Fitting a nanobody to a Gifsy-1 prophage protein

A site built from loops offers a binder a mixture of chemistries. On this target, a Gifsy-1 prophage protein from Enterobacteriaceae, aromatic rings and prolines lie alongside a charged lysine and exposed backbone. A binder has to cover the nonpolar surfaces while supplying partners for the polar groups it shields from water.

Target sequence: METFNWKIRPDMTVESEPKVTSIKLGDGYEQRRPAGLNNHLAKYNVTVRIRKGEHQNLEAFLSRHGGVKSFLWTPPYTWTQIRVICRKWSINVGSLWVTVTTTFEQVVI

Starting nanobody sequence: QLQLVESGGGLVQAGGSMRLSCAASRNIEDYTLGWHRQAPGKQRELVAKIYEDVPIYADSVKGRFTISRDNTKNTVYLQMNSLKVEDTAVYYCAARHYSSPKPYWGQGTQVTVSS

Predicted complex (target, then binder):
Amino acid sequence: METFNWKIRPDMTVESEPKVTSIKLGDGYEQRRPAGLNNHLAKYNVTVRIRKGEHQNLEAFLSRHGGVKSFLWTPPYTWTQIRVICRKWSINVGSLWVTVTTTFEQVVI
Amino acid sequence: QLQLVESGGGLVQAGGSMRLSCAASRNIEDYTLGWHRQAPGKQRELVAKIYEDVPIYADSVKGRFTISRDNTKNTVYLQMNSLKVEDTAVYYCAARHYSSPKPYWGQGTQVTVSS
């Protein structure tokens, strides 16, 4: 199982089912939620900014996981590694930077 | 390996101010940095964390404490104003690289607020 090792921007937002604890950057608590088996935990909207030409490894990583293969990730502001899937992503190509925007959906083992 | 050394703790009267420092043994630019505290007989609790330039605070310290970082000095700070007796604790610095789940912890510095 691979680990996501790219730095995300601090503008992360978290979307939760009513039975999960929400994390808001800038004014929220960090809380743990007991694991459920039906995979409706949290969704993390994340952005990666990478210099043009260096983004290919990130895109390859996302592509080989293709929404079916989970990977490990530790969200910013947390000390807790979680398991996530990524079903789709968008890419914005600037003059010097590539911005990848995606959603990581937390899953249970 | 990252080493963290806290300093600046001590004794202060209620209503006073104190600034804690945490020196890191290497560059901290890519780290989430934080302060936690543990009072006698209590569990360690979050005080503040900072990722990039965006801080978060525990509700009990909002408006009184400010976390900041100086990446050129590999140092994170906690400015504590309007101190209360309830702020008495050992304060721990923590740092985690974005690619790793495991934080590094300092040894702690004692803050004692007397009435």
């Amino acid at each position: 199982m691979e680990t996501f090792n790219w730095k995300i921007r601090p503008d992360m937002t978290v979307e939760s089912e009513p039975k999960v604890t929400s994390i808001k950057l800038g004014d929220g608590y960090e809380q743990r939620r007991p694991a459920g088996l039906n995979n409706h935990l949290a969704k993390y909207n994340v952005t990666v900014r990478i210099r043009k030409g260096e983004h290919q490894n990130l895109e390859a990583f996302l592509s080989r996981h293709g929404g079916v293969k989970s990977f490990l990730w530790t969200p910013p502001y947390t000390w807790t590694q979680i398991r996530v899937i990524c079903r789709k992503w968008s890419i914005n190509v600037g003059s010097l930077w590539v911005t990848v925007t995606t959603t990581f959906e937390q899953v249970v083992i | 390996q990252l080493q963290l050394v806290e300093s600046g703790g001590g004794l202060v009267q209620a209503g006073g101010s104190m600034r804690l420092s945490c020196a890191a043994s290497r560059n901290i630019e890519d780290y989430t940095l934080g302060w936690h505290r543990q009072a006698p007989g209590k569990q360690r609790e979050l005080v503040a964390k900072i990722y990039e330039d965006v801080p978060i605070y525990a509700d009990s310290v909002k408006g009184r404490f400010t976390i900041s970082r100086d990446n050129t000095k590999n140092t994170v700070y906690l400015q504590m104003n309007s101190l209360k007796v309830e702020d008495t604790a050992v304060y721990y610095c923590a740092a985690r690289h974005y690619s790793s789940p495991k934080p590094y912890w300092g040894q702690g510095t004692q803050v004692t607020v007397s009435s």

Target and binder are modeled together, so every structure and binding outcome here is a prediction rather than a measurement. Residues are numbered sequentially along each chain, not by an antibody scheme. Each step mutates the parent sequence, meaning the best design so far.

1. K49L changes a CDR2 lysine that lies against target Y77 and W79 and hydrogen bonds to the Y77 backbone. Computed binding goes up, and the mutant becomes the parent sequence. Leucine gives up the hydrogen bond but still touches both aromatic residues. It probably covers them without the cost of partly burying a charge.

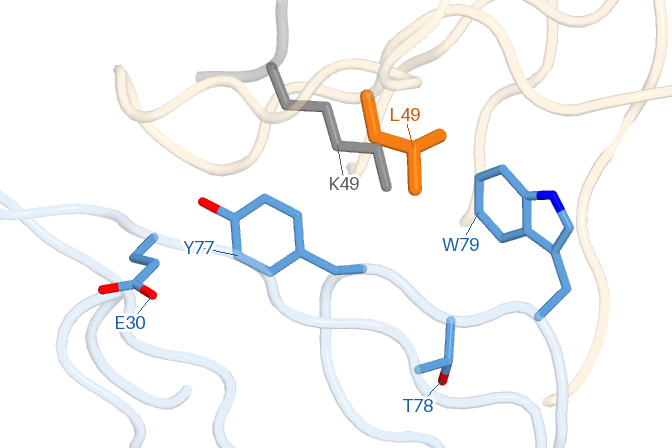
K49L beside target Y77, T78 and W79, with the old side chain gray, the new one orange and target residues blue. In every panel, a dashed line is a polar contact in that particular model; a bond that most other predictions lack is treated as absent in the text.

2. R96F replaces a CDR3 arginine that contacts target T74 and W79 and hydrogen bonds to the backbone of T74, P75 and T78. Predicted affinity is far lower, so arginine stays. Phenylalanine keeps the packing but cannot donate hydrogen bonds, which likely leaves the target's backbone carbonyls without a partner. The bond from binder framework residue H36 to target W79 also disappears.

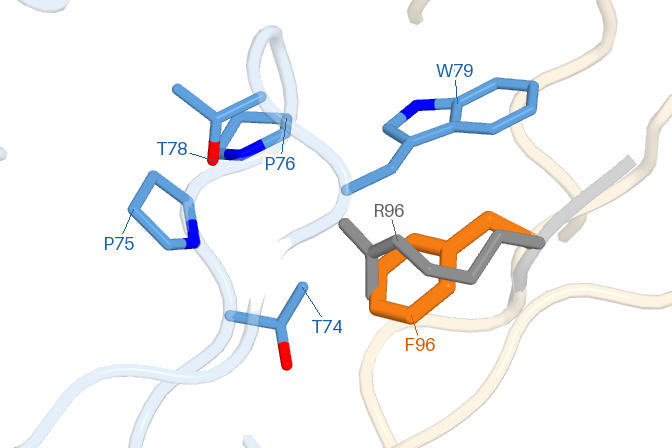
R96F with target T74, P75, T78 and W79.

3. L49Y puts tyrosine in place of the leucine touching target Y77 and W79. The mutation is predicted to be harmless but no improvement, and leucine is retained. Tyrosine meets both residues and hydrogen bonds to W79, while the backbone of binder E29 gains a bond to target K7. Losses may offset these gains: binder T32 no longer touches target W79, binder H36 loses its bond to it, and binder Y51 leaves target K7.

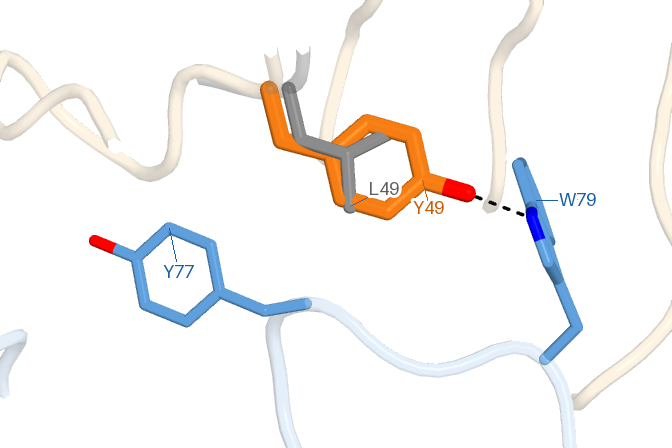
L49Y next to target Y77 and W79.

4. R96W/S99F alters two CDR3 residues, the arginine bonded to the backbone of target T74, P75 and T78, and a serine resting on target N5. The pair ranks far lower and is discarded. The model gives no reliable placement for this mutant, so its contacts cannot be read. Losing the arginine is a plausible cause given step 2, but the two effects are not separated.

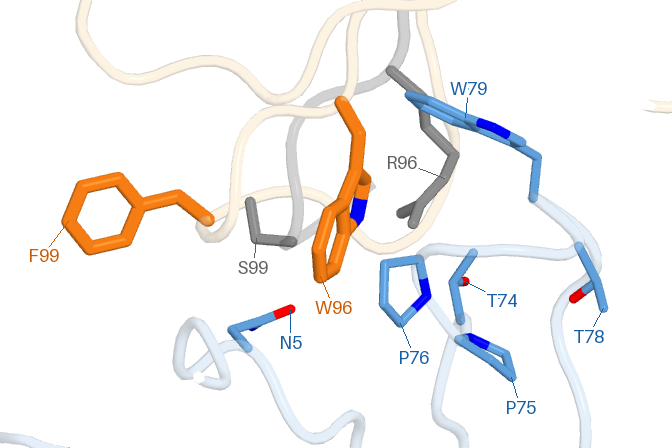
R96W/S99F with target N5, T74, P75, T78 and W79.

5. L49V shortens the CDR2 side chain that spans target Y77 and W79. Computed binding is essentially unchanged, and the parent sequence keeps leucine. Valine reaches only Y77, and binder H36 loses its hydrogen bond to target W79. Since leucine, tyrosine and valine fare alike, the gain in step 1 seems to come from removing lysine more than from an exact fit.

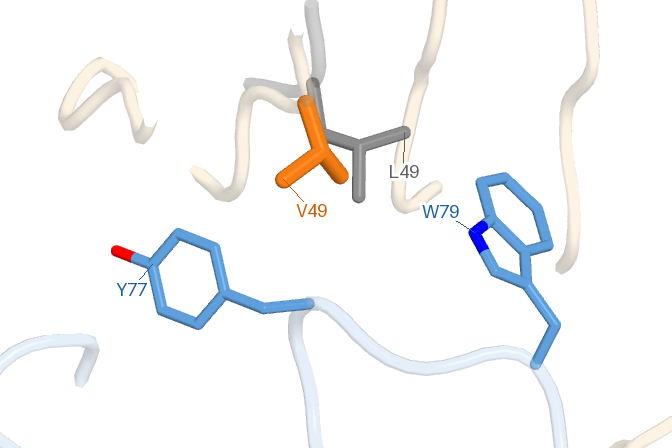
L49V near target Y77 and W79.

6. E52D/I56K changes two CDR2 residues. The glutamate forms a salt bridge with target K7 and touches P10, while the isoleucine contacts target Y29 and Y77. Predicted affinity is higher, and both mutations are carried forward. Aspartate preserves the glutamate's contacts, and lysine touches only Y77. Binder T32, in CDR1, now rests on target Y77 and bonds to its backbone, and the backbone of binder Y51 also bonds to Y77. A closer fit around that tyrosine may explain the gain, though neither mutation can be credited alone.

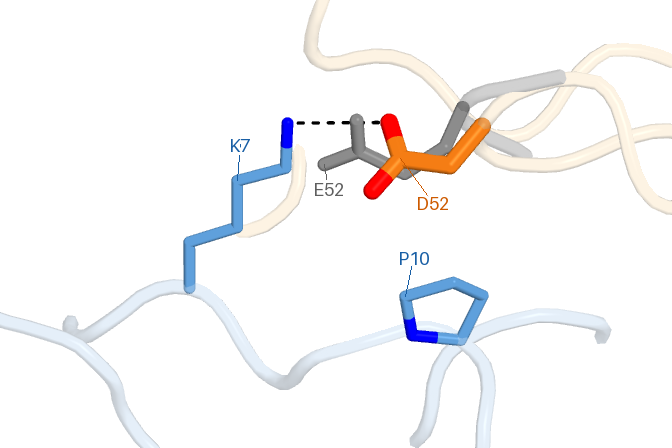
E52D with target K7 and P10.

7. Y51V exchanges a CDR2 tyrosine that touches target K7, P10, P76 and Y77, hydrogen bonds to the I8 backbone, and bonds to Y77 through its own backbone. Computed binding goes down sharply, and tyrosine stays. Valine still meets P10, P76 and Y77 but loses K7 and the hydrogen bonds, and binder T32 separates from target Y77. Valine appears too short to bridge the two target loops as the ring does.

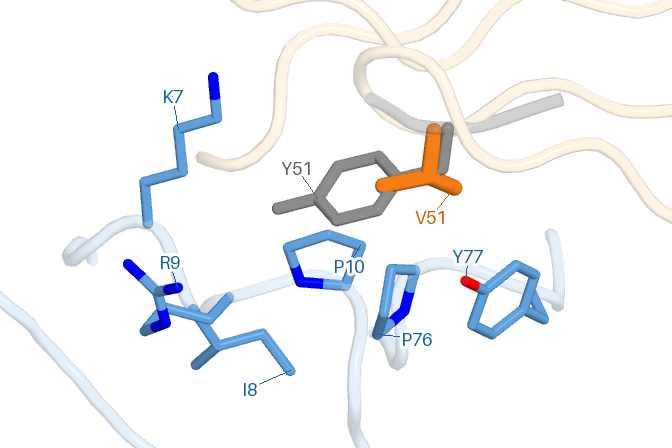
Y51V among target K7, I8, P10, P76 and Y77.

8. Y98M/S99N changes neighbors in CDR3, where the tyrosine lies along target N5, W6 and K7 and the serine touches N5. This variant ranks lower and is set aside. Asparagine maintains the N5 contact, but methionine reaches only K7. Binder D52 gains packing against target K7, while binder T32 loses target Y77 and W79. The missing ring may be responsible, although the pair does not isolate it.

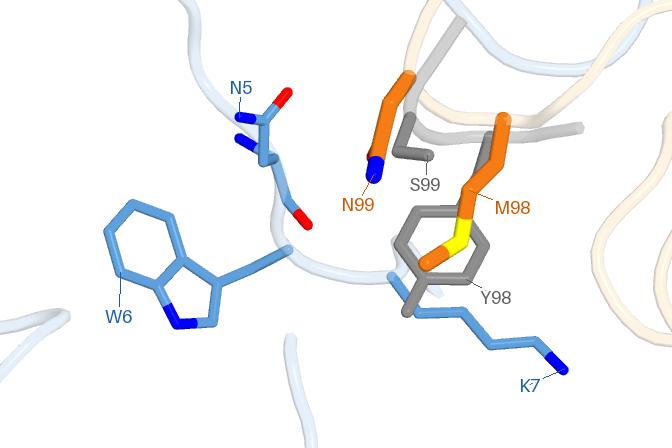
Y98M/S99N alongside target N5, W6 and K7.

9. Y51R puts arginine where tyrosine sits between target K7, I8 and P10 on one loop and P76 and Y77 on the other. It is predicted to be very harmful and is not kept. Arginine preserves the hydrogen bonds to I8 and Y77, yet loses the packing on K7 and P10. Binder V54 also leaves target P10, and binder T32 leaves target Y77. Hydrogen bonding alone seems insufficient here without the ring's shape.

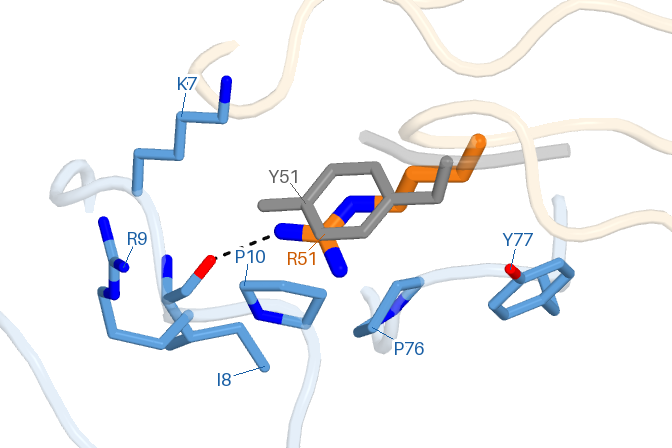
Y51R among target K7, I8, P10, P76 and Y77.

10. Y98K replaces only the tyrosine covering target N5, W6 and K7. Predicted affinity is much lower, leaving the parent sequence unchanged. Lysine bonds to the N5 backbone and touches K7, but no longer covers W6. Although binder D52 gains packing on target K7, binder D30 loses its salt bridge to it, and the positive binder R69 comes close. Lost aromatic contact and charge repulsion probably both contribute, and binder T32 again parts from target Y77.

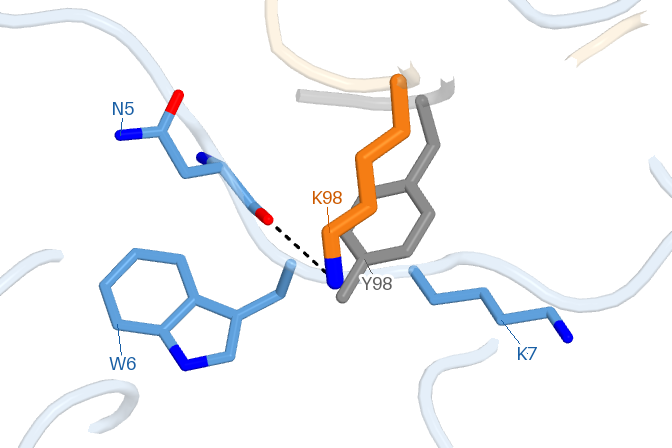
Y98K alongside target N5, W6 and K7.

11. P103V changes a CDR3 proline that rests against target W79. The mutation is predicted to be helpful and joins the parent sequence. Valine touches the same tryptophan and nothing new, so the contacts do not explain the gain.

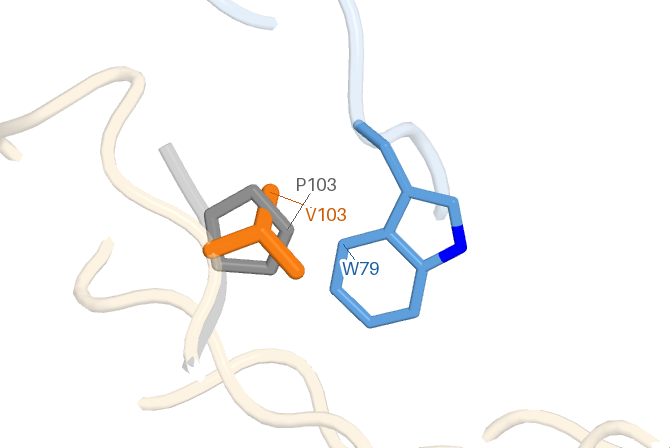
P103V beside target W79.

12. D52T swaps the CDR2 aspartate that pairs with target K7 and touches P10. Computed binding goes down, so aspartate remains. Threonine holds on to P10 but cannot form the salt bridge. With no other contacts changing, the negative charge is the likely contribution of this position.

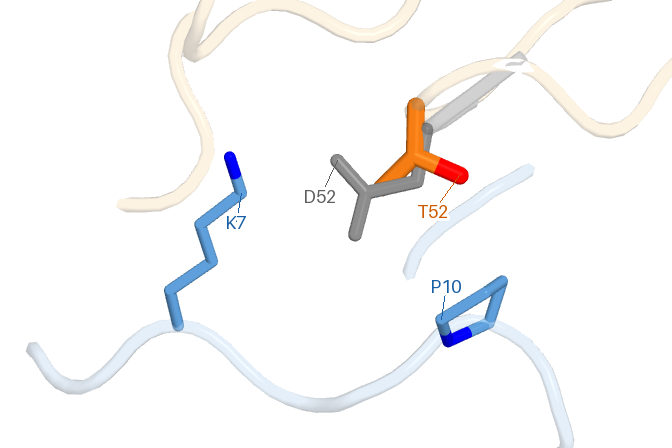
D52T with target K7 and P10.

13. G34F adds a ring at a CDR1 glycine that only grazes target W79. The design ranks lower, and glycine is kept. Phenylalanine does pack against W79, while binder E29 gains a backbone bond to target K7 and binder R96 gains packing on target T78. However, binder T32 loses both target Y77 and W79, suggesting that the added bulk displaces a useful neighbor.

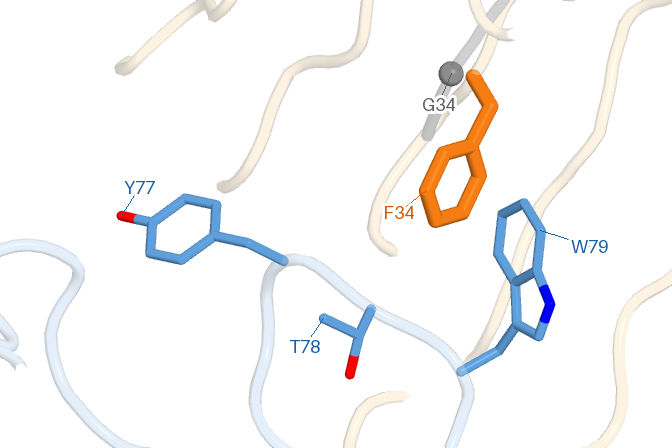
G34F near target Y77, T78 and W79.

14. L49W enlarges the side chain lying on target Y77 and W79. Predicted affinity is lower, and leucine stays. Tryptophan touches both and adds target T78, but binder T32 loses target Y77 and binder Y51 loses its packing on target I8. This position accepts residues as large as tyrosine in step 3, so tryptophan may just exceed the available room.

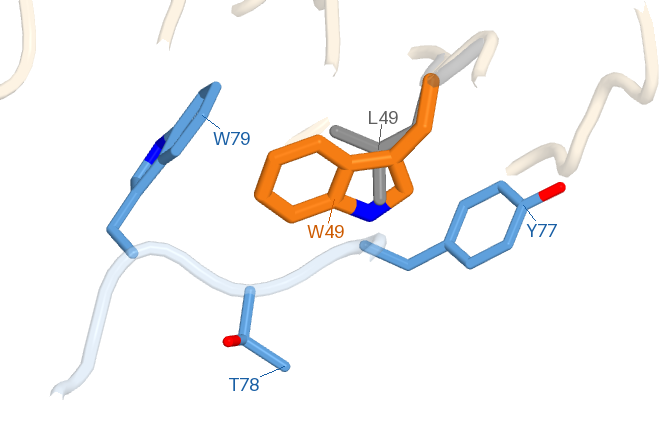
L49W next to target Y77, T78 and W79.

15. Y51V/P101A changes the tyrosine contacting target K7, I8, P10, P76 and Y77, together with a CDR3 proline on target Q81. The combination ranks far lower and is dropped. Alanine still touches Q81, whereas valine retains only P10 and Y77. Binder T32 loses target Y77, and binder R96 loses its bond to target T74. Step 7 suggests that Y51V is enough to explain the fall, leaving the effect of P101A unknown.

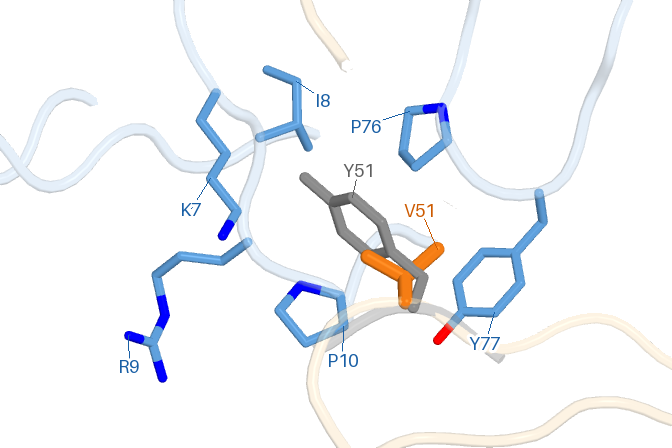
Y51V with target K7, I8, P10, P76 and Y77.

16. D52W/R96Y replaces the aspartate paired with target K7 and the arginine bonded to the backbone of target T74, P75 and T78. Computed binding goes down steeply, and neither mutation is kept. Tryptophan lies on target K7 and P10 and bonds to the I8 backbone, while tyrosine contacts target T74 and W79. The salt bridge and the arginine's hydrogen bonds are gone, as are the bonds from binder T32 and Y51 to target Y77. Steps 2 and 12 suggest that both mutations carry a cost.

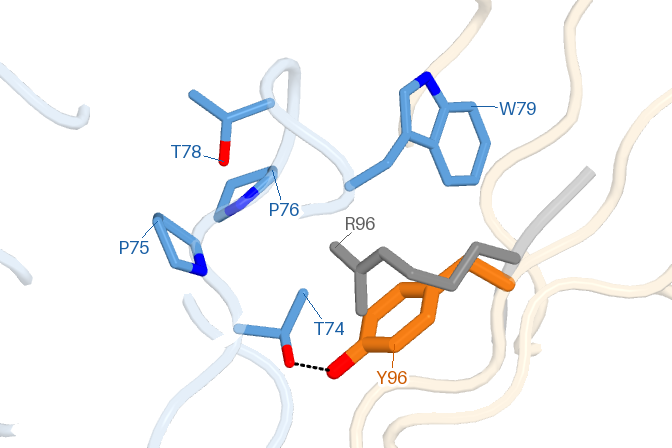
R96Y with target T74, P75, T78 and W79.

The best design overall carries K49L/E52D/I56K/P103V. Its predicted affinity is far higher than that of the starting nanobody, and its interface is modeled with confidence.

Final sequence: QLQLVESGGGLVQAGGSMRLSCAASRNIEDYTLGWHRQAPGKQRELVALIYDDVPKYADSVKGRFTISRDNTKNTVYLQMNSLKVEDTAVYYCAARHYSSPKVYWGQGTQVTVSS

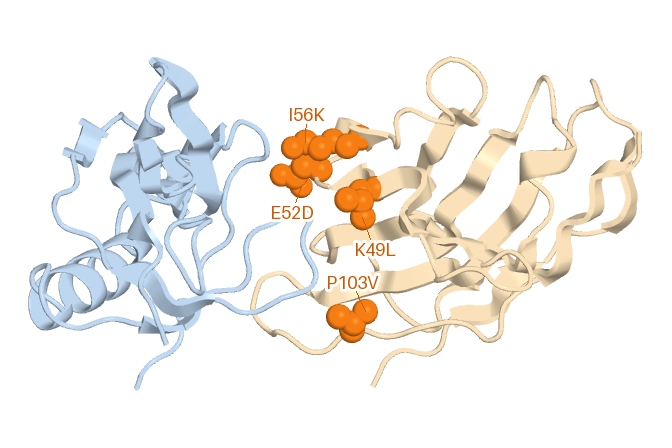
The final complex, with the target pale blue, the binder pale orange and the side chains that differ from the start as orange spheres.

The predictions favor a binder that surrounds target Y77 and W79 while also holding the loop around target K7. On the binder, they favor tyrosine at 51 to bridge the two loops and arginine at 96 to bond with the target backbone. Near target K7, they prefer tyrosine at binder position 98 and an acidic residue at 52, with binder D30 also forming a salt bridge.

Beside target W79, binder position 49 does best with an uncharged side chain no larger than tyrosine, and valine is preferred to proline at 103. Lysine at 56 is supported only together with aspartate at 52. The changes to avoid are aromatic replacements for R96, valine or arginine at 51, lysine at 98, loss of the charge at 52, phenylalanine at 34 and tryptophan at 49. Many lower-ranking variants also pull binder T32 away from target Y77, so a new contact is best judged together with what it displaces.